# Side-chain swaps in a minibinder against ribosomal protein uS19c

The target was small ribosomal subunit protein uS19c.

Target sequence: MTRSIKKGPFVADHLLKKIEKFNAQGQKKVLTTWSRSSTILPVMIGHTISTYNGREFIPVFVTDQMVGHKLGEFAPTRTFKGHVKSDKKAKRR

Starting minibinder sequence: DINGPFDPERARRFIKRFEAYRKRADSIKDLEKRLRIAKRFHNEGALLINQKILNPEMAKRMAKMMKSVPVSQLEDLEDALDTIAETLKKFLQ

Predicted complex (target, then binder):
Amino acid sequence: MTRSIKKGPFVADHLLKKIEKFNAQGQKKVLTTWSRSSTILPVMIGHTISTYNGREFIPVFVTDQMVGHKLGEFAPTRTFKGHVKSDKKAKRR
Amino acid sequence: DINGPFDPERARRFIKRFEAYRKRADSIKDLEKRLRIAKRFHNEGALLINQKILNPEMAKRMAKMMKSVPVSQLEDLEDALDTIAETLKKFLQ
């Protein structure tokens, strides 16, 4: 059996299942997820997805303009990269 | 100022103003006016969250994406605001 190779966006199965369940119930509920790599699909429009950024869940109301973006774009990590031995001493000059 | 630091007092004032508005939102007959008010609350709440997670430039992007939200999503947006307010309360603990 030849398996079709899909170049489609990644969406975590548990997230997609929850959205399909809520849409079947006619409810737009808040969904909590750790899948920062999931792509926003049209079926998600109108849901609020709280995405973990390493410290807290960041709520994102999904709009039609967000389709195609990754959830993690709206829940960036809080870790800085600009202080440890970078640029020598605080802010140089 | 969008690039300013997270201000806990602005967050407390936002929560108080939103909760007071939320109690009376259903009495507003002009749904387009109600939508405009909800969008302003969203943009303010998103700014506060993004200042806290050190990502203030995302607040501008989200405000632009909010412009396309139709009145048919008004209740979903108001529910998202409830989640945003809860998130800000957690930031203040």

All structures and outcomes here were computed rather than measured, and real binding may differ.

## N50Y

The first mutant replaced binder N50, a helix 2 residue with no consistent target contact, with tyrosine. Predicted affinity fell sharply. The model could not place the mutant reliably, perhaps because the ring was too bulky for this site, and the starting design remained the current lead.

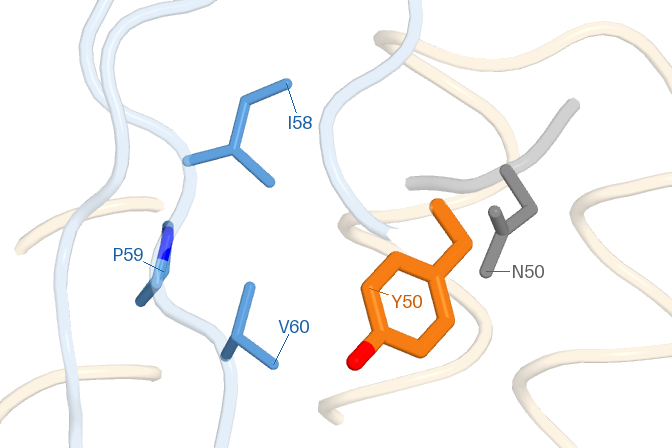
N50Y is shown near target I58, P59 and V60, with the old side chain in gray, the new one in orange and target residues in blue. Dashes in these pictures mark polar contacts in a single prediction; the description keeps to bonds found in a majority of the models.

## K52R

Binder K52, in helix 2, lay near the like-charged target R78 and was swapped for arginine. This mutant came out far behind in the prediction. No dependable arrangement of the complex emerged; a larger positive group may have aggravated the repulsion.

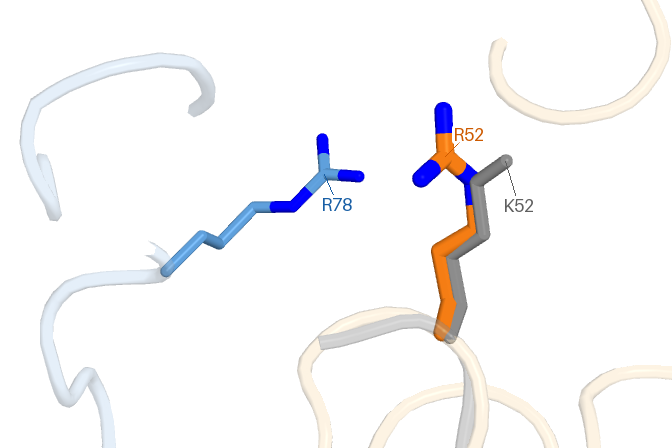
K52R is overlaid on the earlier design's pose beside target R78.

## H42K

Lysine replaced binder H42, which grazed target F61 from helix 2. By the model, the mutant was much less likely to bind. Its position on the target was uncertain, though a charge beside an aromatic surface could have been costly to bury.

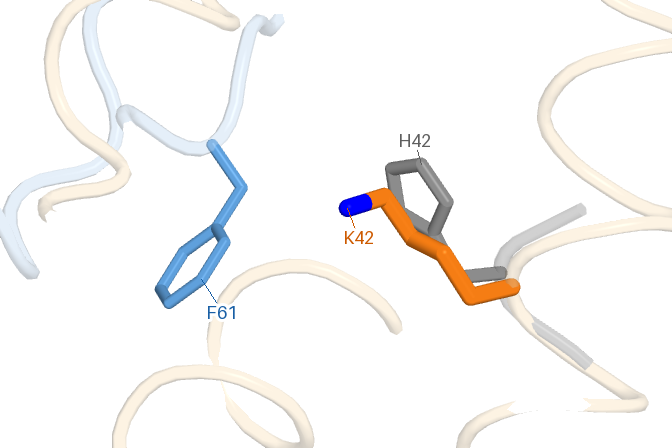
H42K appears with target F61, superimposed on the earlier design's pose.

## Q73N

Binder Q73, a loop residue resting against target F61, was shortened to asparagine. The swap was predicted to weaken binding greatly, and it left no trustworthy contacts to inspect. Asparagine kept the amide but, with one methylene fewer, may have lacked the necessary reach.

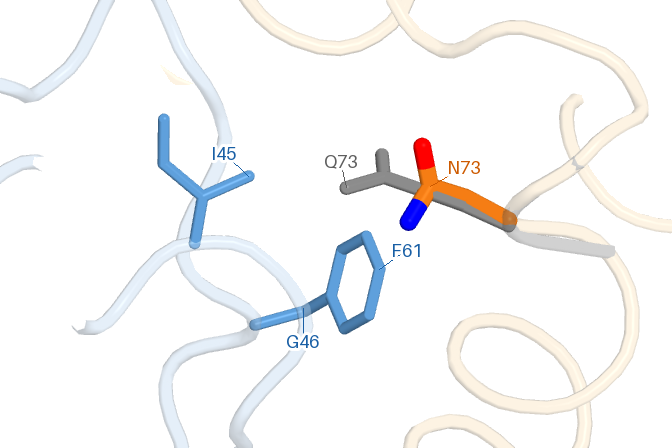
Q73N is laid onto the earlier design's pose near target I45, G46 and F61.

## A80L

In helix 4, binder A80 sat against target T48 and F61 and was changed to leucine. Predicted affinity dropped steeply, and the model found no convincing fit. The helix probably approached the target strands closely enough to admit a methyl group but not a leucine.

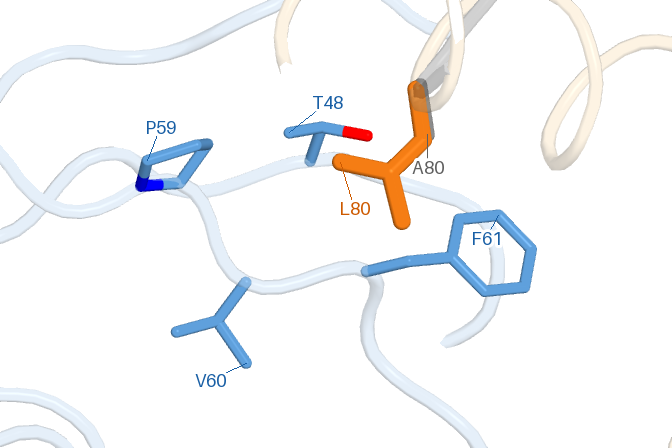
A80L is set in the earlier design's pose among target T48, P59, V60 and F61.

## F91M

Methionine took the place of binder F91, whose ring lay against target E56 near the end of helix 4. The result was a far poorer predicted binder with no well-defined placement. A flexible chain may have been an inadequate substitute for the broad, rigid ring.

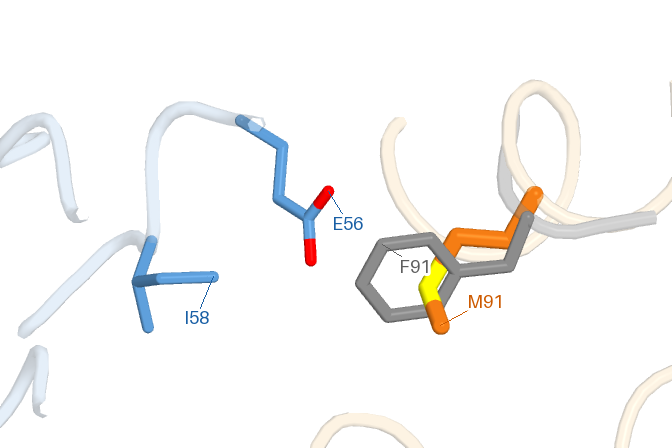
F91M is drawn on the earlier design's pose with target E56 and I58.

## R61L

Binder R61, in helix 3, formed a salt bridge with target E73 before being swapped for leucine. The mutant came out behind in the prediction. Leucine only brushed target F74, and binder I53 lost its contact with target R78. So little hydrophobic contact apparently could not repay the loss of the charge pair.

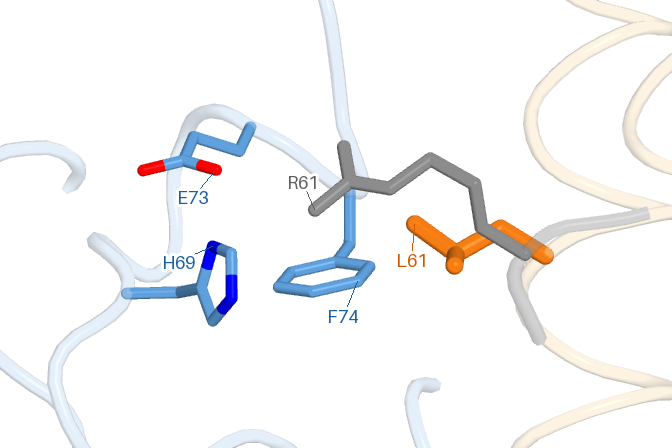
R61L is shown with target H69, E73 and F74.

## R61E

The same binder arginine, the partner of target E73, was next changed to glutamate. Predicted affinity fell a long way, and the complex could not be modelled reliably. Leucine had merely removed the attraction, whereas glutamate presumably turned it into repulsion, which would account for the larger penalty.

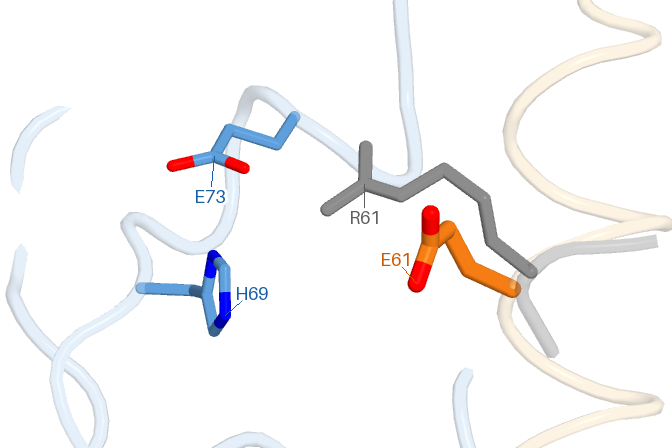
R61E is superimposed on the earlier design's pose near target H69 and E73.

## T83V

Binder T83, which touched target V30 and P59 from helix 4, became valine. This swap was predicted to strengthen binding. Valine kept those contacts and added target T48. Exchanging a hydroxyl for a methyl preserved the branched shape and probably suited the largely nonpolar patch, since burying a hydroxyl without a partner costs energy. The mutant became the current lead, and T83V was carried forward.

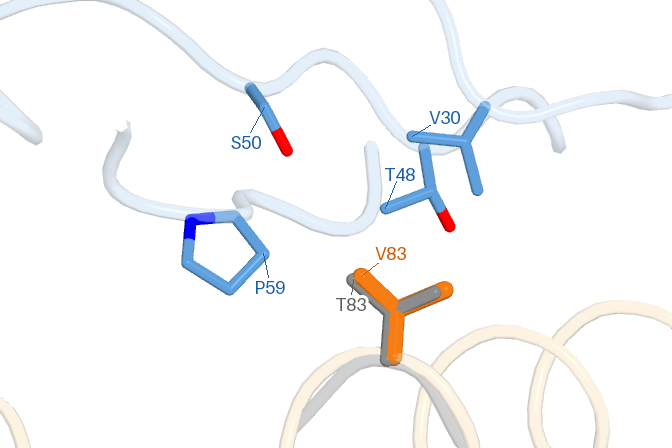
T83V appears among target V30, T48, S50 and P59.

## M58W

Tryptophan replaced binder M58, a helix 3 residue in contact with target F74. The mutant came out about level with the current lead in the prediction. The indole met target I58, F74 and P76 and hydrogen-bonded to the F74 backbone, while binder M62 gained contact with target M66. The richer contacts did not explain the unchanged result, and the swap was not kept.

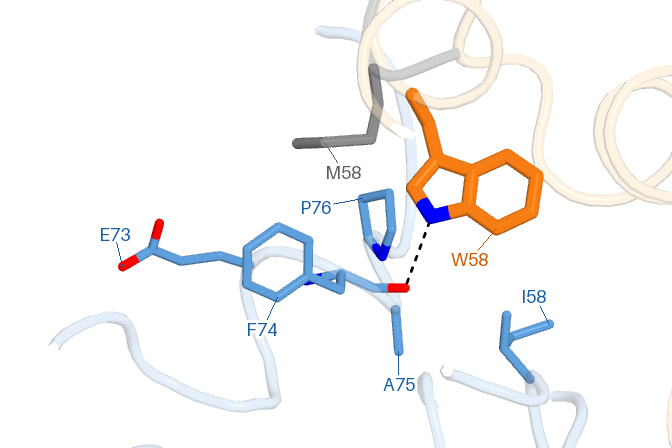
M58W is shown with target I58, E73, F74, A75 and P76.

## S68G

At the end of helix 3, binder S68 hydrogen-bonded to target D64 and touched target Q65. Changing it to glycine made the design much less likely to bind, by the model, and left its placement unresolved. Loss of the hydroxyl, a looser helix end, or both could have been responsible.

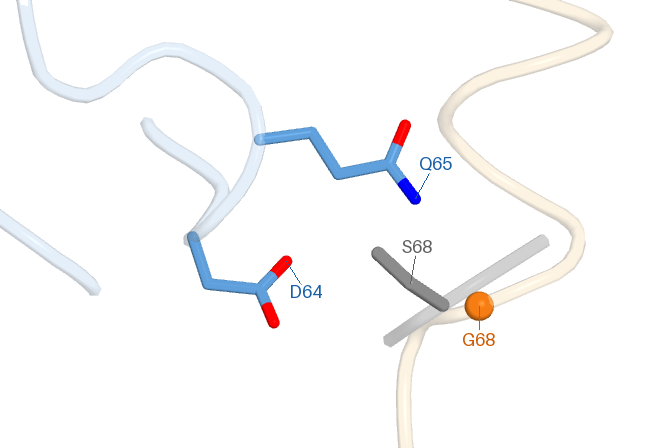
S68G is overlaid on the earlier design's pose beside target D64 and Q65.

## I49M

Binder I49, nestled against target I58 and P59 from helix 2, was swapped for methionine. Predicted affinity fell markedly. Methionine still reached target P59 but no longer I58, suggesting that the site depended on isoleucine's branched shape as well as its hydrophobicity.

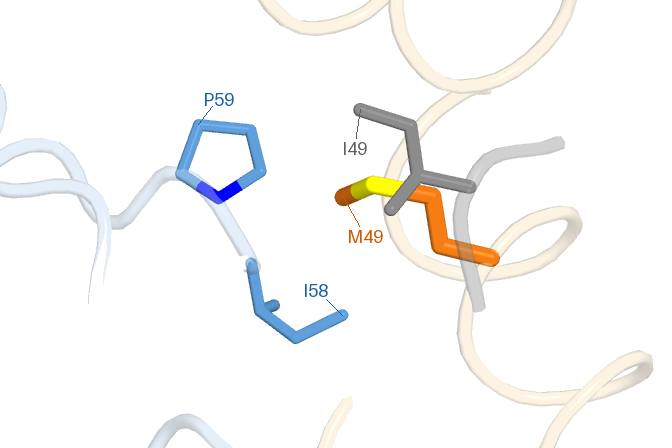
I49M is drawn next to target I58 and P59.

## S68P

Proline was substituted for binder S68, the residue that engaged target D64 and Q65. The mutant finished far behind the current lead in the prediction, without a credible bound arrangement. Like glycine, proline lacked the hydroxyl and tends to disrupt helices, so the two swaps could not separate a lost hydrogen bond from a disturbed backbone.

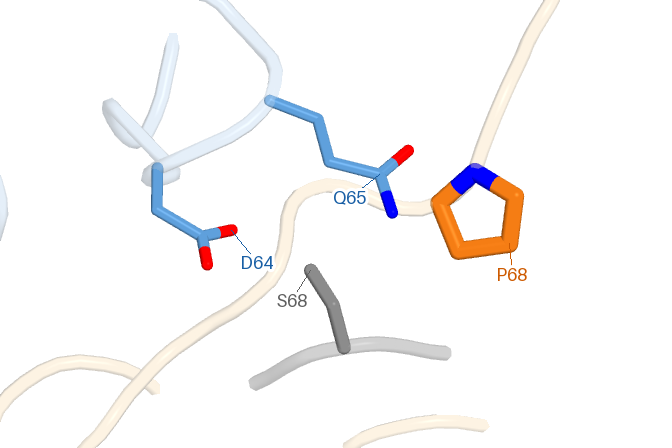
S68P is laid onto the earlier design's pose with target D64 and Q65.

## D79F

Binder D79, in helix 4, had no persistent contact with the target and was changed to phenylalanine. Predicted affinity rose. The ring lay across target K28, K29, V30 and T48, and binder M66 gained contact with target F61. Phenylalanine probably extended the nonpolar patch around binder V83, one helical turn away, using the hydrocarbon stems of the target lysines as a surface. This mutant, carrying T83V and D79F, became the current lead.

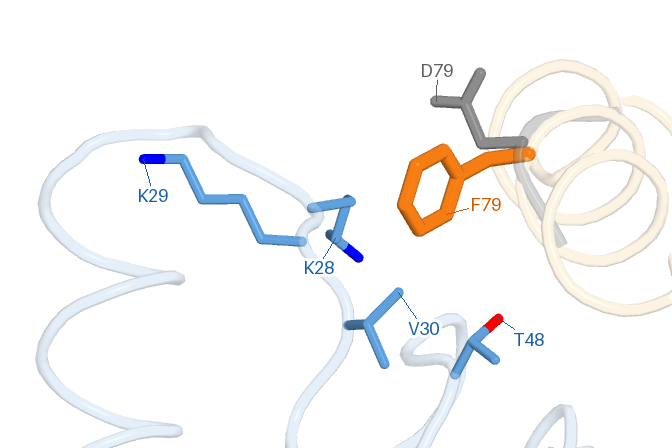
D79F appears with target K28, K29, V30 and T48.

## Q73R

In the current lead, binder Q73 only skimmed target I45, G46 and F61. Swapping it for arginine left predicted affinity essentially unchanged. Arginine made fuller contact with target I45 and G46, while binder S68 lost contact with target Q65, so the effects may have cancelled. Together with Q73N, tested on an earlier lead, this suggested that length mattered more than charge here. Glutamine was retained.

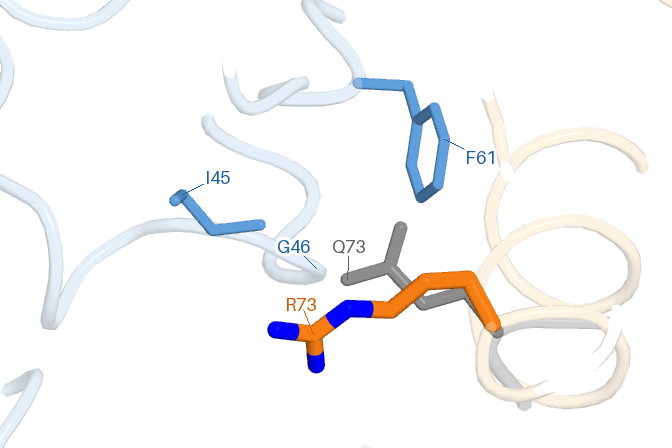
Q73R is shown beside target I45, G46 and F61.

## V69W

Binder V69, a loop residue tucked against target F61 and T63, was enlarged to tryptophan. The mutant was a much poorer predicted binder, and the model could not settle on how it met the target. As with A80L, a large side chain probably overfilled a snug site beside target F61.

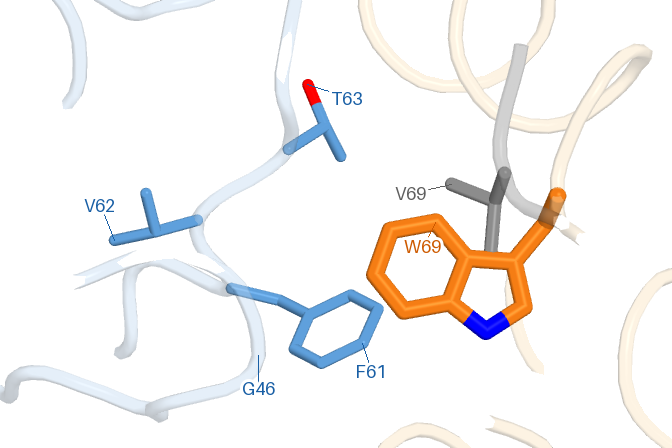
V69W is drawn among target G46, F61, V62 and T63.

## N50D

Aspartate replaced binder N50, which made only glancing contact with target P76 in the current lead. The swap was predicted to weaken binding and was not kept. Aspartate had no lasting target contact, and binder I53 lost touch with target I58. Nearby, binder L54 gained a backbone-to-backbone hydrogen bond with target T79 and contact with target F80, while binder N55 hydrogen-bonded to the backbone of target T77. The charge may have shifted this region at the expense of useful hydrophobic packing. Alongside N50Y, the result pointed to a preference for a small, neutral residue.

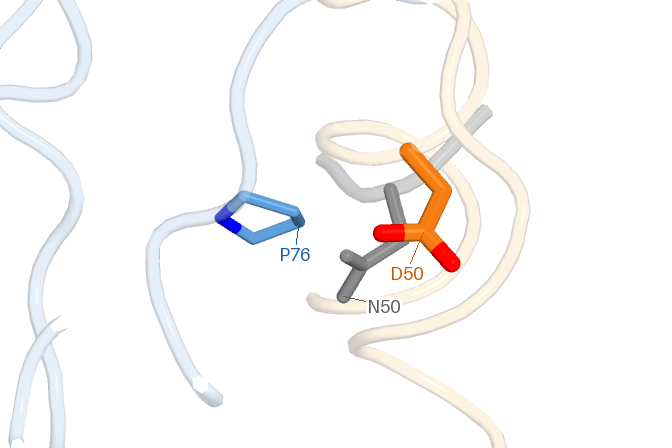
N50D is shown near target P76.

## The final design and what the target favored

The best design of the series combined T83V and D79F and came out far ahead of the start in the prediction, with a confidently modelled interface.

Final sequence: DINGPFDPERARRFIKRFEAYRKRADSIKDLEKRLRIAKRFHNEGALLINQKILNPEMAKRMAKMMKSVPVSQLEDLEFALDVIAETLKKFLQ

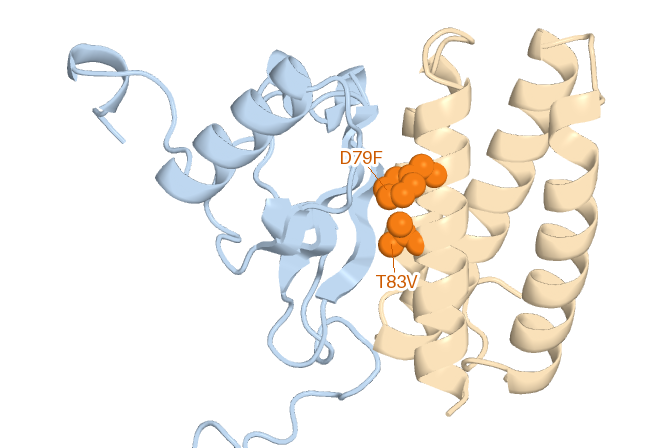
The whole final complex is shown with the target in pale blue, the binder in pale orange and the side chains that differ from the start as orange spheres.

The predictions favored a closely fitted nonpolar face over target V30, T48, I58, P59 and F61. On the binder, that meant valine at 83, an aromatic ring at 79 reaching toward target K28 and K29, branched isoleucine at 49, and compact side chains at 69 and 80. Binder M58 and M65 covered target F74, and phenylalanine was preferred to methionine at binder position 91.

Around this face, the model favored binder R61 paired with target E73 and binder S68 hydrogen-bonded to target D64. Binder D76 also formed a salt bridge with target K28, although no swap tested it. Tryptophan at binder position 58 and arginine at 73 were tolerated without predicted gain.

The binder changes to avoid, by these predictions, were added bulk at 69 or 80, loss or reversal of the charge at 61, glycine or proline at 68, tyrosine or aspartate at 50, and lysine at 42. Even the conservative-looking K52R, Q73N and I49M carried large predicted penalties, so chemical similarity alone was a poor guide to fit.